Designing an antibody Fv against disease resistance protein At3g14460

The target is disease resistance protein At3g14460 from Solanoideae, possibly a single domain of it: MEGGSGQFDPLPNLEYLDLHFVYNLKCVSHFGLYLGLRFSKLRHLHISKCASLTCLFNDGGACSVPKHLEEITISNCHQLVELFVQCSSSDQATLINSEIPRVRKLELYELPELGTLGEPQSMWEHLEELTVIDCDRLRKLPLSIQTSKNIKIIEGESKWWSQLEWDDDNFKSNLERCYKELS

The starting binder is an antibody Fv: VH: QVQLVQSGAEVKKPGSSVKVSCKASGGYIYYFQFSWVRQAPGQGLEWMGWIRPFPDYKNYAQKFQGRVIITADESSNTAYMELNSLKSEDTAVYYCAKSHTRYYYYIYGGSDDDEFIWGQGTMVTVSS VL: DIVLTQTPLSLPVSLGDQASISCRSSQSLLDSDGNNQLHWYLQKPGQSPKLLIYKASNRASGVPDRFSGSGSGTDFTLKISRVEAEDLGVYFCSQKIGLRGETFGAGTKLELK

The predicted pose of the binder on its target:
């Protein structure tokens, strides 16, 4: 019996969500839980100037990571530390492998505390476009040769690009062909 | 339906500045990309820069870097272009234009907007 | 920087002629969504530019069927199947892809012989 699922999602067909100046928002998952939103058809997420936001989604609630999420743009969220928080360490649970979102575009603007995009690396295997501007703490891309096959373009400042840490020289060489410097 | 209305013509002396406004109606400027383009008499179109209020990012043409300031004010739904240190060769019609944008207004949905809308133009004359 | 090269720069025609204008880009204008970010405008004297074709091949609202756009990647063409007097003026191609600056072609003046 699905006790919690007896509540209707008031926006079951929501494909586009924009959160602008939601200053009490700490996590989009919590926002979804509070409003009963399941995000079952969410494809595009835009977030700007959400001053308390520390992460986007975690797998610890009734609101799981949106499976159809294709595009994410985040700007001026000065407390955002990571995008996807994997589940509790006690479970090592597996955000798992079978329901991974297929993000194609990720645009990140002025996120001074963002240190990681999150795990697992397979979450990014469909990524085609990455933009990183003024995200000085993001020094490692959670990508490998295997998970970066779809990358078409990476845009960012040369200072950021030069600060990236690389596990594999072949990987660096492969991605560098997709890199387009922004002034 | 989106409309862009620009401020009136201006006559300026060399060395001064001009600030042209572009007020939008029929949509929120937060979701638009605004370009500023000028056209000197008898000449082609010259891009000066653009702003996306979301995600608060700007790109200026190299020729105008350091002299142009492009801003948007969400409360008045108005974009601005300020050009400093005016010279006689800055005499031109200045246009604002809205291009393709993504439109995310309501919690349950949004749409792509394929409308390309230009303002009426603002003549700026720089003469001594 | 992306350079757009229009040819010809001047195109004398008789009314009723077919006209063809080329725009060549120094880099591909195909974005990750599969759209070619190349647009065509007509500017008549004393007027703002008016959009004719967006994303290479889509006619803007109110644009007659005699206008068509084609091409992909770097090579684009605007065709007018039967030139009318109201079609005279200067045609510009423009590009706006990603976070880069916009570029305009130099223009093609469509004028009577």
């Amino acid at each position: 019996m699905e006790g919690g699922s007896g509540q209707f999602d008031p926006l079951p067909n929501l494909e586009y969500l924009d959160l602008h100046f939601v200053y009490n928002l700490k996590c989009v998952s919590h926002f979804g839980l509070y409003l009963g939103l399941r995000f079952s058809k969410l494809r595009h997420l835009h977030i700007s100037k959400c001053a308390s936001l520390t992460c986007l989604f975690n797998d610890g609630g009734a609101c799981s990571v949106p499976k159809h999420l294709e595009e994410i743009t985040i700007s001026n969220c000065h407390q955002l530390v990571e995008l996807f928080v994997q589940c509790s360490s006690s479970d090592q649970a597996t955000l798992i492998n079978s329901e991974i979102p297929r993000v194609r575009k990720l645009e990140l603007y002025e996120l001074p505390e963002l240190g990681t995009l999150g795990e697992p690396q397979s979450m990014w295997e469909h990524l085609e476009e990455l933009t990183v501007i003024d995200c000085d703490r993001l020094r490692k891309l959670p990508l490998s040769i295997q998970t970066s096959k779809n990358i078409k373009i990476i845009e960012g400042e040369s200072k950021w690009w030069s600060q990236l840490e690389w596990d594999d020289d072949n990987f660096k060489s492969n991605l560098e062909r997709c890199y387009k410097e922004l002034s | 339906q989106v409309q862009l209305v620009q401020s009136g013509a201006e006559v300026k002396k060399p060395g001064s500045s001009v600030k042209v406004s572009c007020k939008a109606s029929g949509g929120y400027i937060y979701y638009f990309q605004f370009s500023w383009v000028r056209q000197a008499p008898g000449q082609g179109l010259e891009w000066m820069g653009w702003i996306r209020p979301f995600p608060d990012y700007k790109n200026y043409a190299q020729k105008f870097q350091g002299r142009v300031i492009i801003t948007a004010d969400e409360s008045s739904n108005t974009a601005y272009m300020e050009l400093n240190s005016l010279k006689s060769e800055d005499t031109a019609v200045y246009y604002c234009a809205k291009s393709h944008t993504r439109y995310y207004y309501y919690i349950y949905g949004g749409s792509d907007d394929d409308e390309f809308i230009w303002g009426q133009g603002t003549m700026v004359t720089v003469s001594s | 920087d992306i350079v757009l090269t229009q040819t010809p720069l001047s195109l004398p025609v008789s009314l009723g002629d077919q006209a063809s204008i080329s725009c060549r880009s120094s880099q591909s204008l195909l974005d990750s969504d599969g759209n070619n970010q190349l647009h065509w405008y007509l500017q008549k004297p004393g007027q703002s530019p008016k959009l004719l074709i967006y994303k290479a091949s889509n006619r803007a609202s109110g644009v007659p069927d005699r206008f068509s756009g084609s091409g992909s990647g770097t090579d684009f063409t605007l065709k007018i199947s039967r030139v009318e007097a109201e079609d005279l003026g200067v045609y510009f191609c423009s590009q706006k892809i990603g976070l880069r600056g916009e570029t305009f072609g130099a223009g093609t003046k469509l004028e009577l012989k």

Binder residues carry the prefix H: or L: for the heavy or light chain, and target residues carry none. Numbering is sequential along each chain. All structures and binding changes here are computed predictions, unconfirmed by measurement.

The site lies mostly on strands, where rings such as Tyr16, His20, His46 and Tyr109 sit among charged residues such as Asp18, Glu107 and Glu129. At the start, CDR-H1 meets Asp18 and His20, CDR-H2 stretches from His46 to Ile133, and CDR-H3 reaches Tyr16, His46 and Glu71. The light chain touches Arg104, Lys105, Glu129 and Leu182. Each step modifies the best design so far and is judged against it.

Step 1 combines H:D56A, H:Y103H and H:F116D. H:Asp56 in CDR-H2 only grazes Lys49, Ser75 and Asn76, and the two CDR-H3 residues have no lasting target contact. In this variant, predicted recognition of the target is far poorer. No reliable complex emerges, so the lost contacts cannot be traced. One possibility is that a charge in place of the ring of H:Phe116 disturbs the base of CDR-H3.

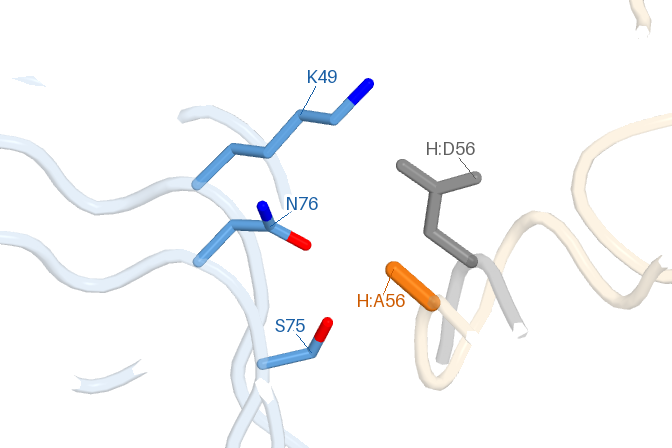
H:D56A beside Lys49, Ser75 and Asn76, with the old side chain gray, the new one orange and target residues blue. Only one of the repeated predictions is pictured each time, with dashes for its possible hydrogen bonds; the text goes by what most predictions agree on, which may be fewer bonds.

Step 2 makes H:P53L in CDR-H2, H:H100P in CDR-H3 and L:E102K in CDR-L3, all at positions without steady target contact. When these swaps are applied, binding should weaken, and the starting design stays. The new residues also stay off the target, while H:Arg52 gains a hydrogen bond to Tyr109 and H:Asp56 a salt bridge to Lys49. These gains do not explain the decline, though removing one proline and adding another could alter loop shape.

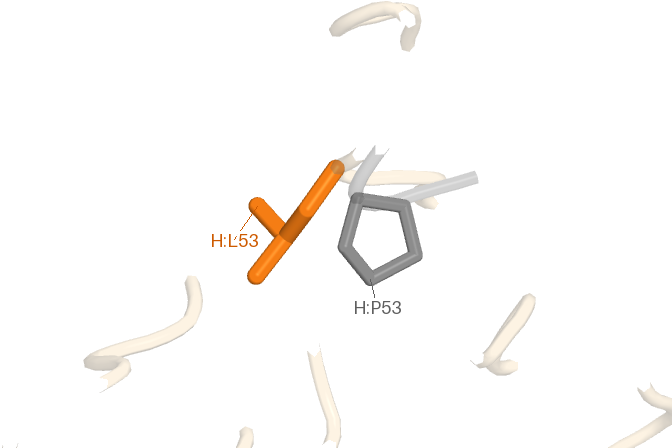
H:P53L, with no target residue near enough to draw.

Step 3 tries H:Y31W, H:F54D and H:D56E. H:Tyr31 in CDR-H1 hydrogen-bonds to Asp18, H:Phe54 in CDR-H2 lies against His46, Ser48 and Thr73, and H:Asp56 skims the surface. On this prediction, the swaps would make binding much weaker, and they are dropped. The binder finds no convincing placement. Trading a well-packed ring for a carboxylate, which is costly to bury, is a plausible cause but is not tested alone.

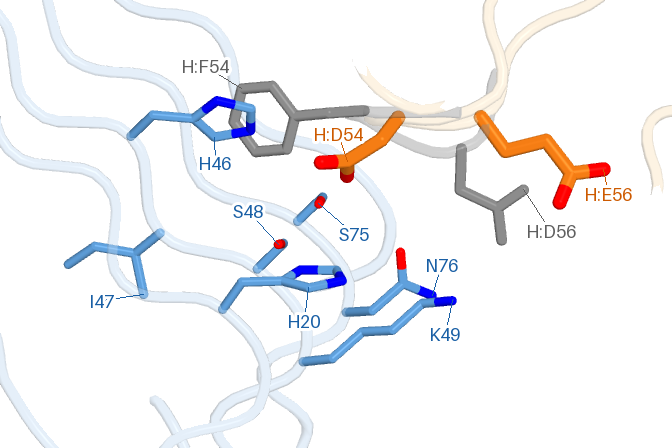
H:F54D and H:D56E near His46, Ser48, Lys49 and Ser75.

Step 4 introduces H:R102Y and H:Y103H in CDR-H3 and L:S32T in CDR-L1. H:Arg102 forms a salt bridge with Glu71 but sits near the similarly charged Lys105. H:Tyr103 has no steady partner, and L:Ser32 hydrogen-bonds to Glu129. Once these swaps are made, the binder is expected to grip more tightly, so all three are carried forward.

H:Tyr102 now hydrogen-bonds to Glu107, and H:His103 rests against Tyr16 and His46, bonding to the latter. L:Thr32 keeps Glu129, touches Lys152, and adds a hydrogen bond to Lys105 and a backbone one to Arg104. H:Tyr106 also engages His44. Relieved charge repulsion and new polar contacts may both help, but no swap can be credited alone.

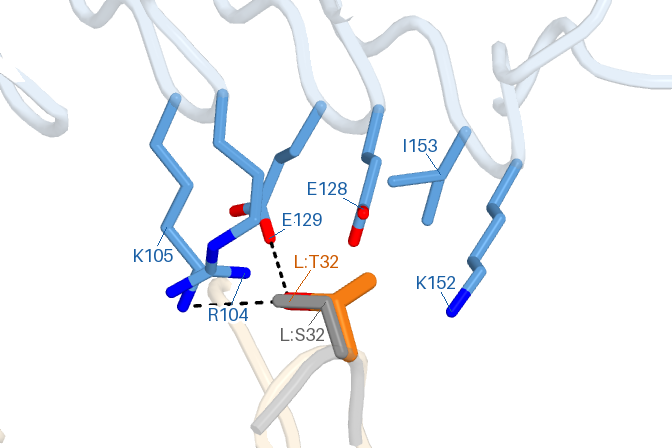
L:S32T among Arg104, Lys105, Glu129 and Lys152.

Step 5 joins H:Y28D and H:Q33E in CDR-H1 with the reversion H:Y102R. Of the old residues, only H:Tyr102 holds the target, at Glu107. In this variant, modelled recognition is far poorer, and the step 4 design stands. There is no dependable structure to inspect. Arginine may restore the repulsion with Lys105, or the added acids may suit a loop near Asp18 badly.

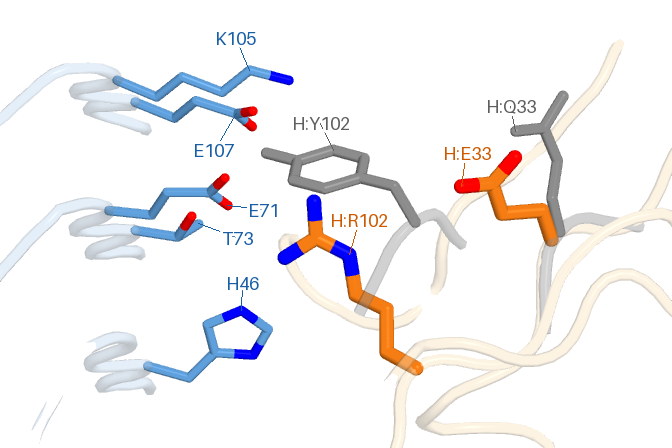
H:Y102R and H:Q33E laid onto the earlier design's pose, with Glu71, Lys105 and Glu107.

Step 6 is the single swap H:T101N, at a CDR-H3 residue with no steady target contact. When it is applied, binding should strengthen, and this becomes the best design so far. The asparagine does not engage the target either, so the effect is probably indirect, through loop shape. H:Asp56 gains a salt bridge to Lys49, while H:His103 exchanges its earlier His46 contacts for a backbone hydrogen bond to that residue and settles against Thr73. H:Tyr106 loses its hydrogen bond to His44.

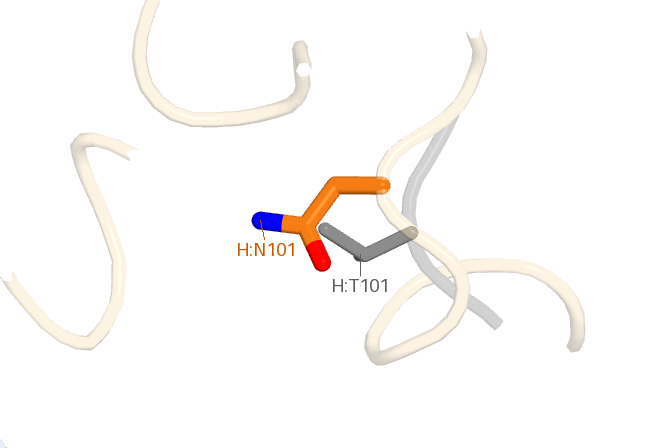
H:T101N, with no target residue within drawing range.

Step 7 applies H:Y57R, H:Y104E and L:L99I. H:Tyr57 in CDR-H2 covers Tyr109 and Ile133. H:Tyr104 in CDR-H3 by now hydrogen-bonds to Asp18 and leans on His46, and L:Leu99 in CDR-L3 meets Leu182. On this prediction, binding would be much weaker, so none is kept. No trustworthy pose results. Two packed rings give way to charges, and a glutamate near Asp18 would probably be repelled.

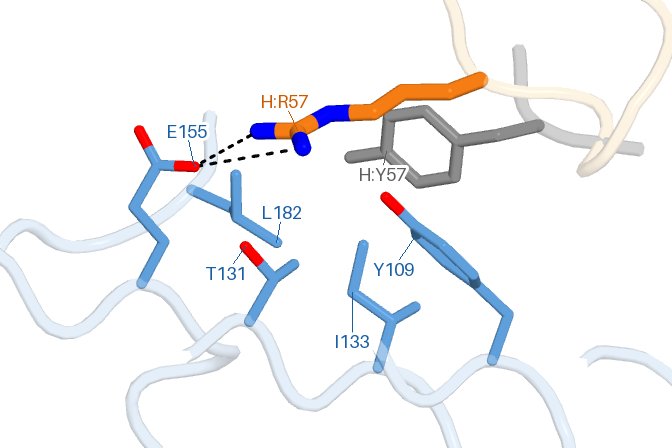
H:Y57R with Tyr109, Thr131, Ile133, Glu155 and Leu182.

Step 8 replaces three tyrosines through H:Y57N, H:Y102L and H:Y104W. The first contacts Tyr109 and Ile133, the second Glu107, and the third Asp18 and His46. With these swaps made, the binder is predicted to grip far more loosely, and they are discarded. Its placement is uncertain, but chemistry suggests reasons: asparagine offers little nonpolar surface, a leucine side chain cannot hydrogen-bond, and tryptophan may be too bulky.

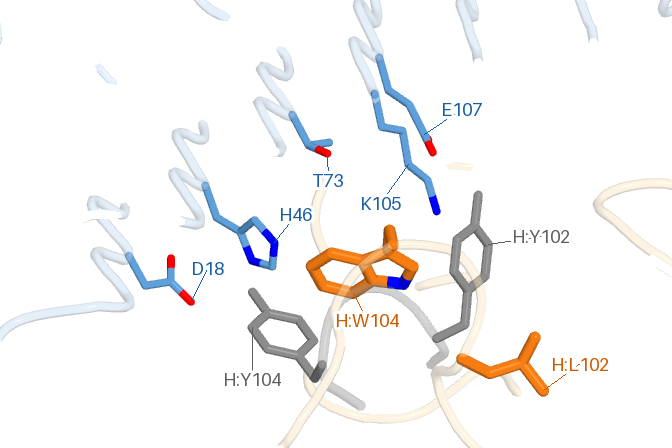
H:Y104W and H:Y102L laid onto the earlier design's pose, near Asp18, His46 and Glu107.

Step 9 makes H:Y104F alone, removing the hydroxyl from the ring that contacts Asp18 and His46. In this variant, predicted recognition is essentially intact, and with no gain the step 6 design stays. The phenylalanine still lies on His46. H:Tyr30 shifts its hydrogen bond from His20 to Asp18, and H:Tyr102 loses its bond to Glu107. The hydroxyl seems dispensable, perhaps because Asp18 finds another partner.

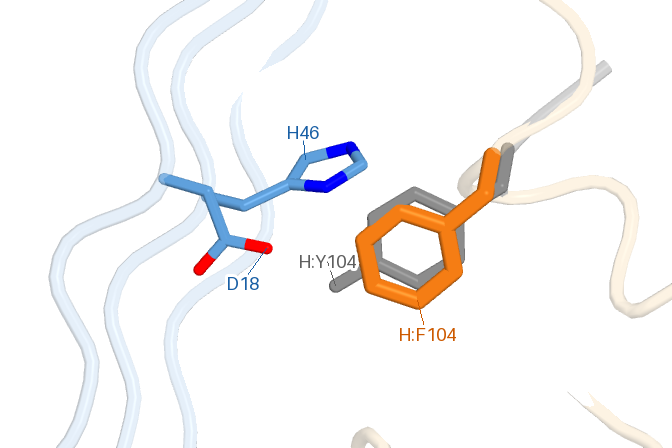
H:Y104F beside Asp18 and His46.

Step 10 combines H:F54L, L:T32S and L:L99Y. H:Phe54 covers His46, Ser48 and Thr73, L:Thr32 bonds to Glu129, and L:Leu99 touches Leu182. When these are applied, contact with the target should weaken greatly, so they are set aside. No bound arrangement is well supported. Leucine may fail to replace a flat ring, or tyrosine may crowd Leu182.

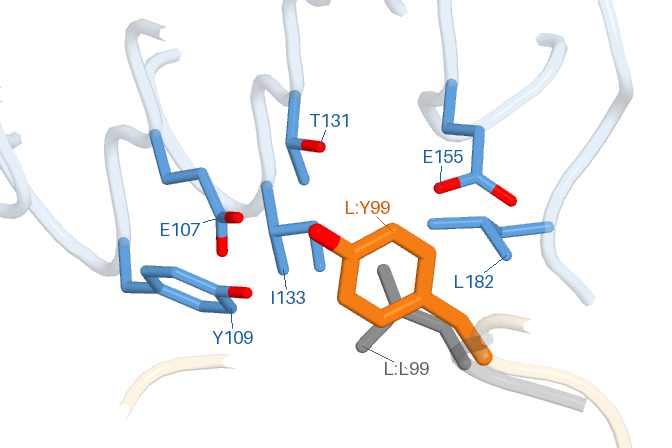
L:L99Y laid onto the earlier design's pose, with Tyr109, Ile133, Glu155 and Leu182.

Step 11 tries H:F54I, H:P55W and L:L99A. H:Phe54 and L:Leu99 have the contacts just described, and H:Pro55 in CDR-H2 rests on Tyr109 with a backbone hydrogen bond to Ser75. On this prediction, the swaps would make binding far weaker, and the step 6 design remains. The complex cannot be placed with confidence. Reshaping adjacent residues may spoil the fit of CDR-H2, and alanine may be too short to reach Leu182.

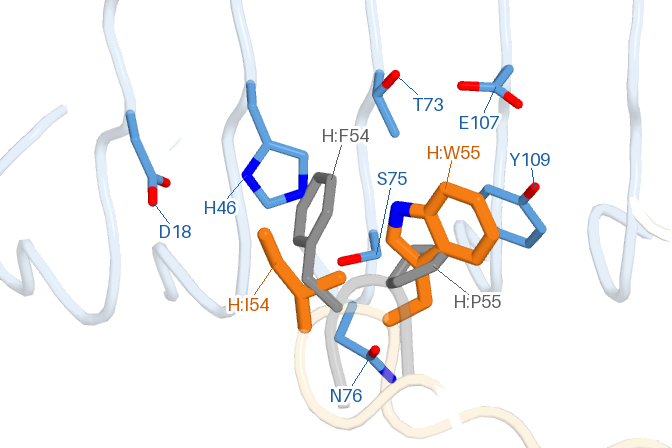
H:P55W and H:F54I near His46, Thr73, Ser75 and Tyr109.

Step 12 makes H:Y30H, H:D56Q and H:Y104Q. H:Tyr30 in CDR-H1 bonds to His20, H:Asp56 pairs with Lys49, and H:Tyr104 contacts Asp18 and His46. Once these are made, the expected grip is much looser, and they are not retained. H:His30 keeps His20, and H:Gln56 trades the salt bridge for a backbone bond to Ser75. H:Gln104 leaves the target, and neighbouring H:His103 loses its backbone bond to His46, which makes the missing ring a reasonable suspect.

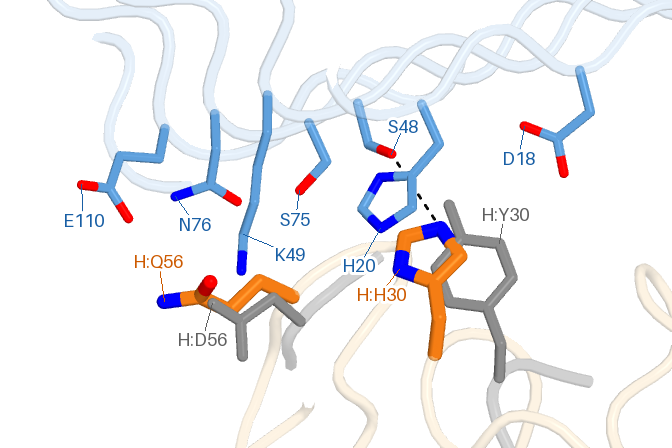
H:D56Q and H:Y30H with Asp18, His20, Lys49 and Ser75.

Step 13 changes that same ring over Asp18 and His46 by itself, with H:Y104V. In this variant, computed recognition is far poorer, so tyrosine stays. Valine hardly reaches His46. The H:Asp56 salt bridge and the H:Tyr102 bond to Glu107 disappear, although L:Asp33 gains a salt bridge to Arg104. Set beside step 9, this suggests that the position needs the reach and flat face of the ring.

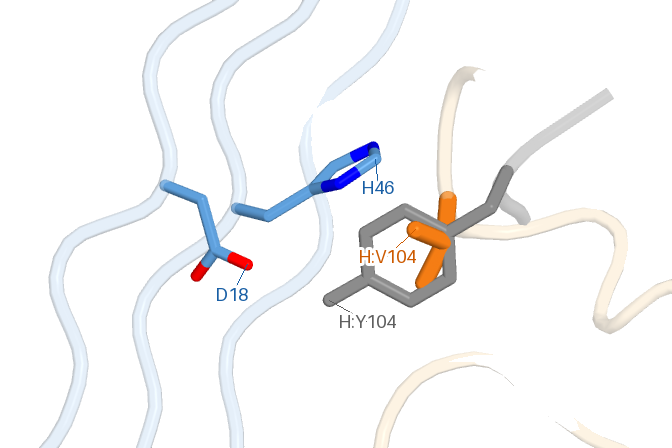
H:Y104V beside Asp18 and His46.

Step 14 combines H:D56A, H:Y104F and L:I97L. H:Asp56 pairs with Lys49, H:Tyr104 contacts Asp18 and His46, and L:Ile97 in CDR-L3 has no steady partner. When these are applied, contact with the target should strengthen, and all three enter the best design so far.

H:Ala56 takes over the backbone bond to Ser75 from H:Pro55, and H:Phe104 stays on His46. H:Tyr30 moves its hydrogen bond from His20 to Asp18 and also presses against Ser48. Since H:Y104F alone is neutral, the gain presumably involves the other swaps or the combination. Two swaps from step 1 have now appeared in improved designs, which casts suspicion on H:F116D, although the backgrounds differ.

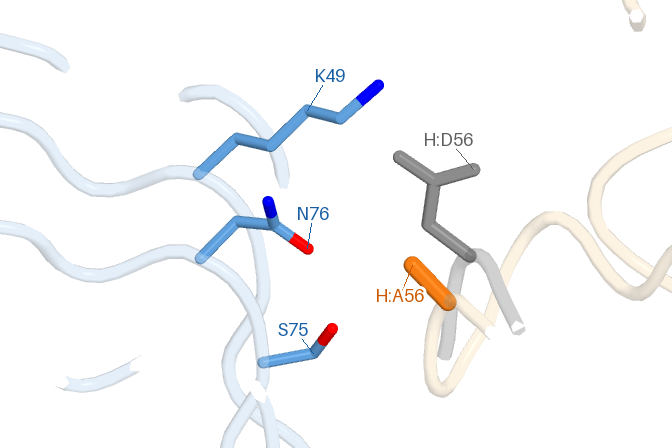
H:D56A beside Lys49, Ser75 and Asn76.

Step 15 applies H:Y30H, H:F104W and H:Y106I. H:Tyr30 spans Asp18, His20 and Ser48, H:Phe104 lies on His46, and H:Tyr106 in CDR-H3 touches Tyr16. On this prediction, binding would be much weaker, and the step 14 design stands. H:His30 retains only His20 and H:Trp104 has no steady contact, while H:Ile106 reaches Tyr16 and His44. The losses point to the first two swaps, and hint that being aromatic is not enough at H:104.

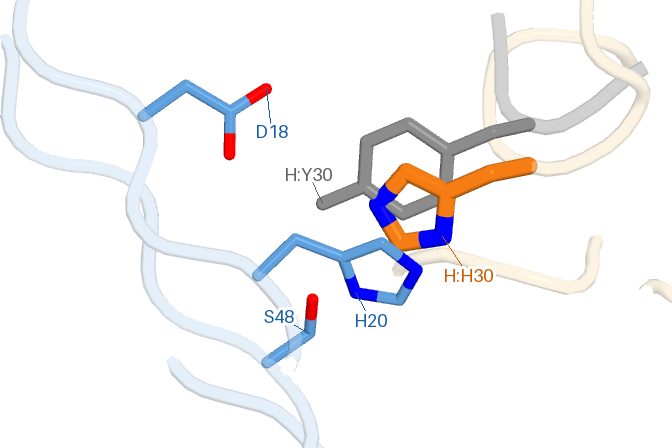
H:Y30H with Asp18, His20 and Ser48.

Step 16 makes H:Y30T, H:Y57L and H:H103F. H:Tyr30 contacts Asp18, His20 and Ser48, and H:Tyr57 covers Tyr109 and Ile133. H:His103 touches Thr73, hydrogen-bonds to Glu107 and has a backbone bond to His46. With these swaps, the binder is predicted to hold on far more loosely, so they are rejected. No credible complex is found. Both tyrosine rings are gone and phenylalanine lacks the polar nitrogens of histidine, and any of these losses could matter.

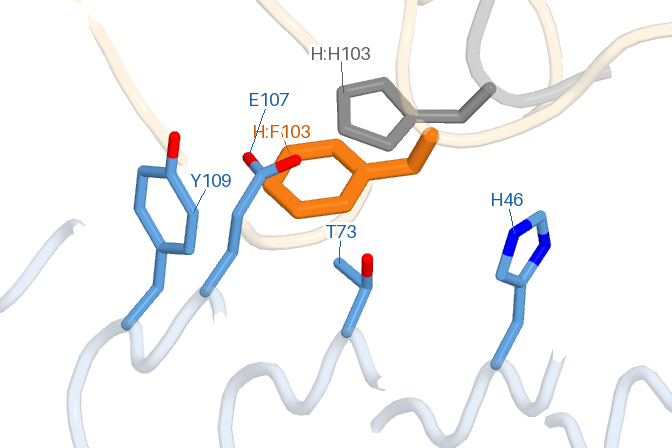
H:H103F laid onto the earlier design's pose, with His46, Thr73, Glu107 and Tyr109.

Step 17 tries H:Q33T in CDR-H1, H:D114A in CDR-H3 and L:E102I in CDR-L3, none at a position with steady target contact. In this variant, predicted recognition is about the same, and the swaps are not adopted. The new residues also stay clear of the target, so the two acids removed apparently matter little here.

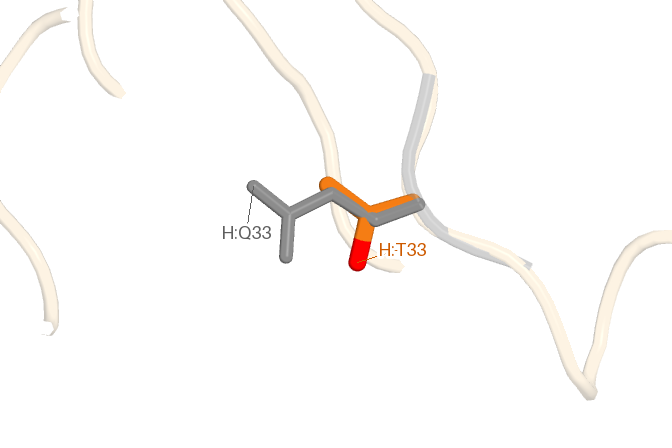
H:Q33T, with no target residue close enough to show.

The best design overall comes from step 14 and is predicted to bind far better than the start, with a confidently modelled interface. It carries H:D56A, H:T101N, H:R102Y, H:Y103H, H:Y104F, L:S32T and L:I97L.

Its sequence is: VH: QVQLVQSGAEVKKPGSSVKVSCKASGGYIYYFQFSWVRQAPGQGLEWMGWIRPFPAYKNYAQKFQGRVIITADESSNTAYMELNSLKSEDTAVYYCAKSHNYHFYYIYGGSDDDEFIWGQGTMVTVSS VL: DIVLTQTPLSLPVSLGDQASISCRSSQSLLDTDGNNQLHWYLQKPGQSPKLLIYKASNRASGVPDRFSGSGSGTDFTLKISRVEAEDLGVYFCSQKLGLRGETFGAGTKLELK

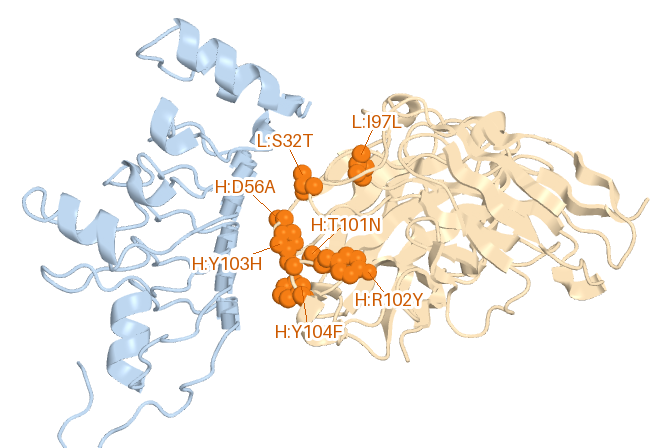
The final complex, with the target pale blue, the binder pale orange and side chains that differ from the start as orange spheres.

The predictions favor rings laid across this target's strands: H:Phe54 over His46, Ser48 and Thr73, H:Tyr57 over Tyr109 and Ile133, and H:Tyr105 and H:Tyr106 on Tyr16. The clearest evidence is at H:104, where phenylalanine or tyrosine serves against His46 and valine does not. Where the target presents acids, the predictions favor uncharged hydrogen-bonding partners: H:Tyr30 for Asp18, H:His103 for Glu107 and L:Thr32 for Glu129. Compact H:Pro55 and H:Ala56 fit by Tyr109 and Ser75, nonpolar L:Leu99 meets Leu182, H:Arg52 bonds to Tyr109, and framework H:Glu74 pairs with Lys49. Asparagine at H:101 appears to help indirectly.

The predictions argue against replacing the contacting rings with small, aliphatic or charged side chains, and every variant that adds a tryptophan to the interface fares poorly. Because those warnings come mostly from combined swaps, they are firmer as a pattern than as a rule for any one position.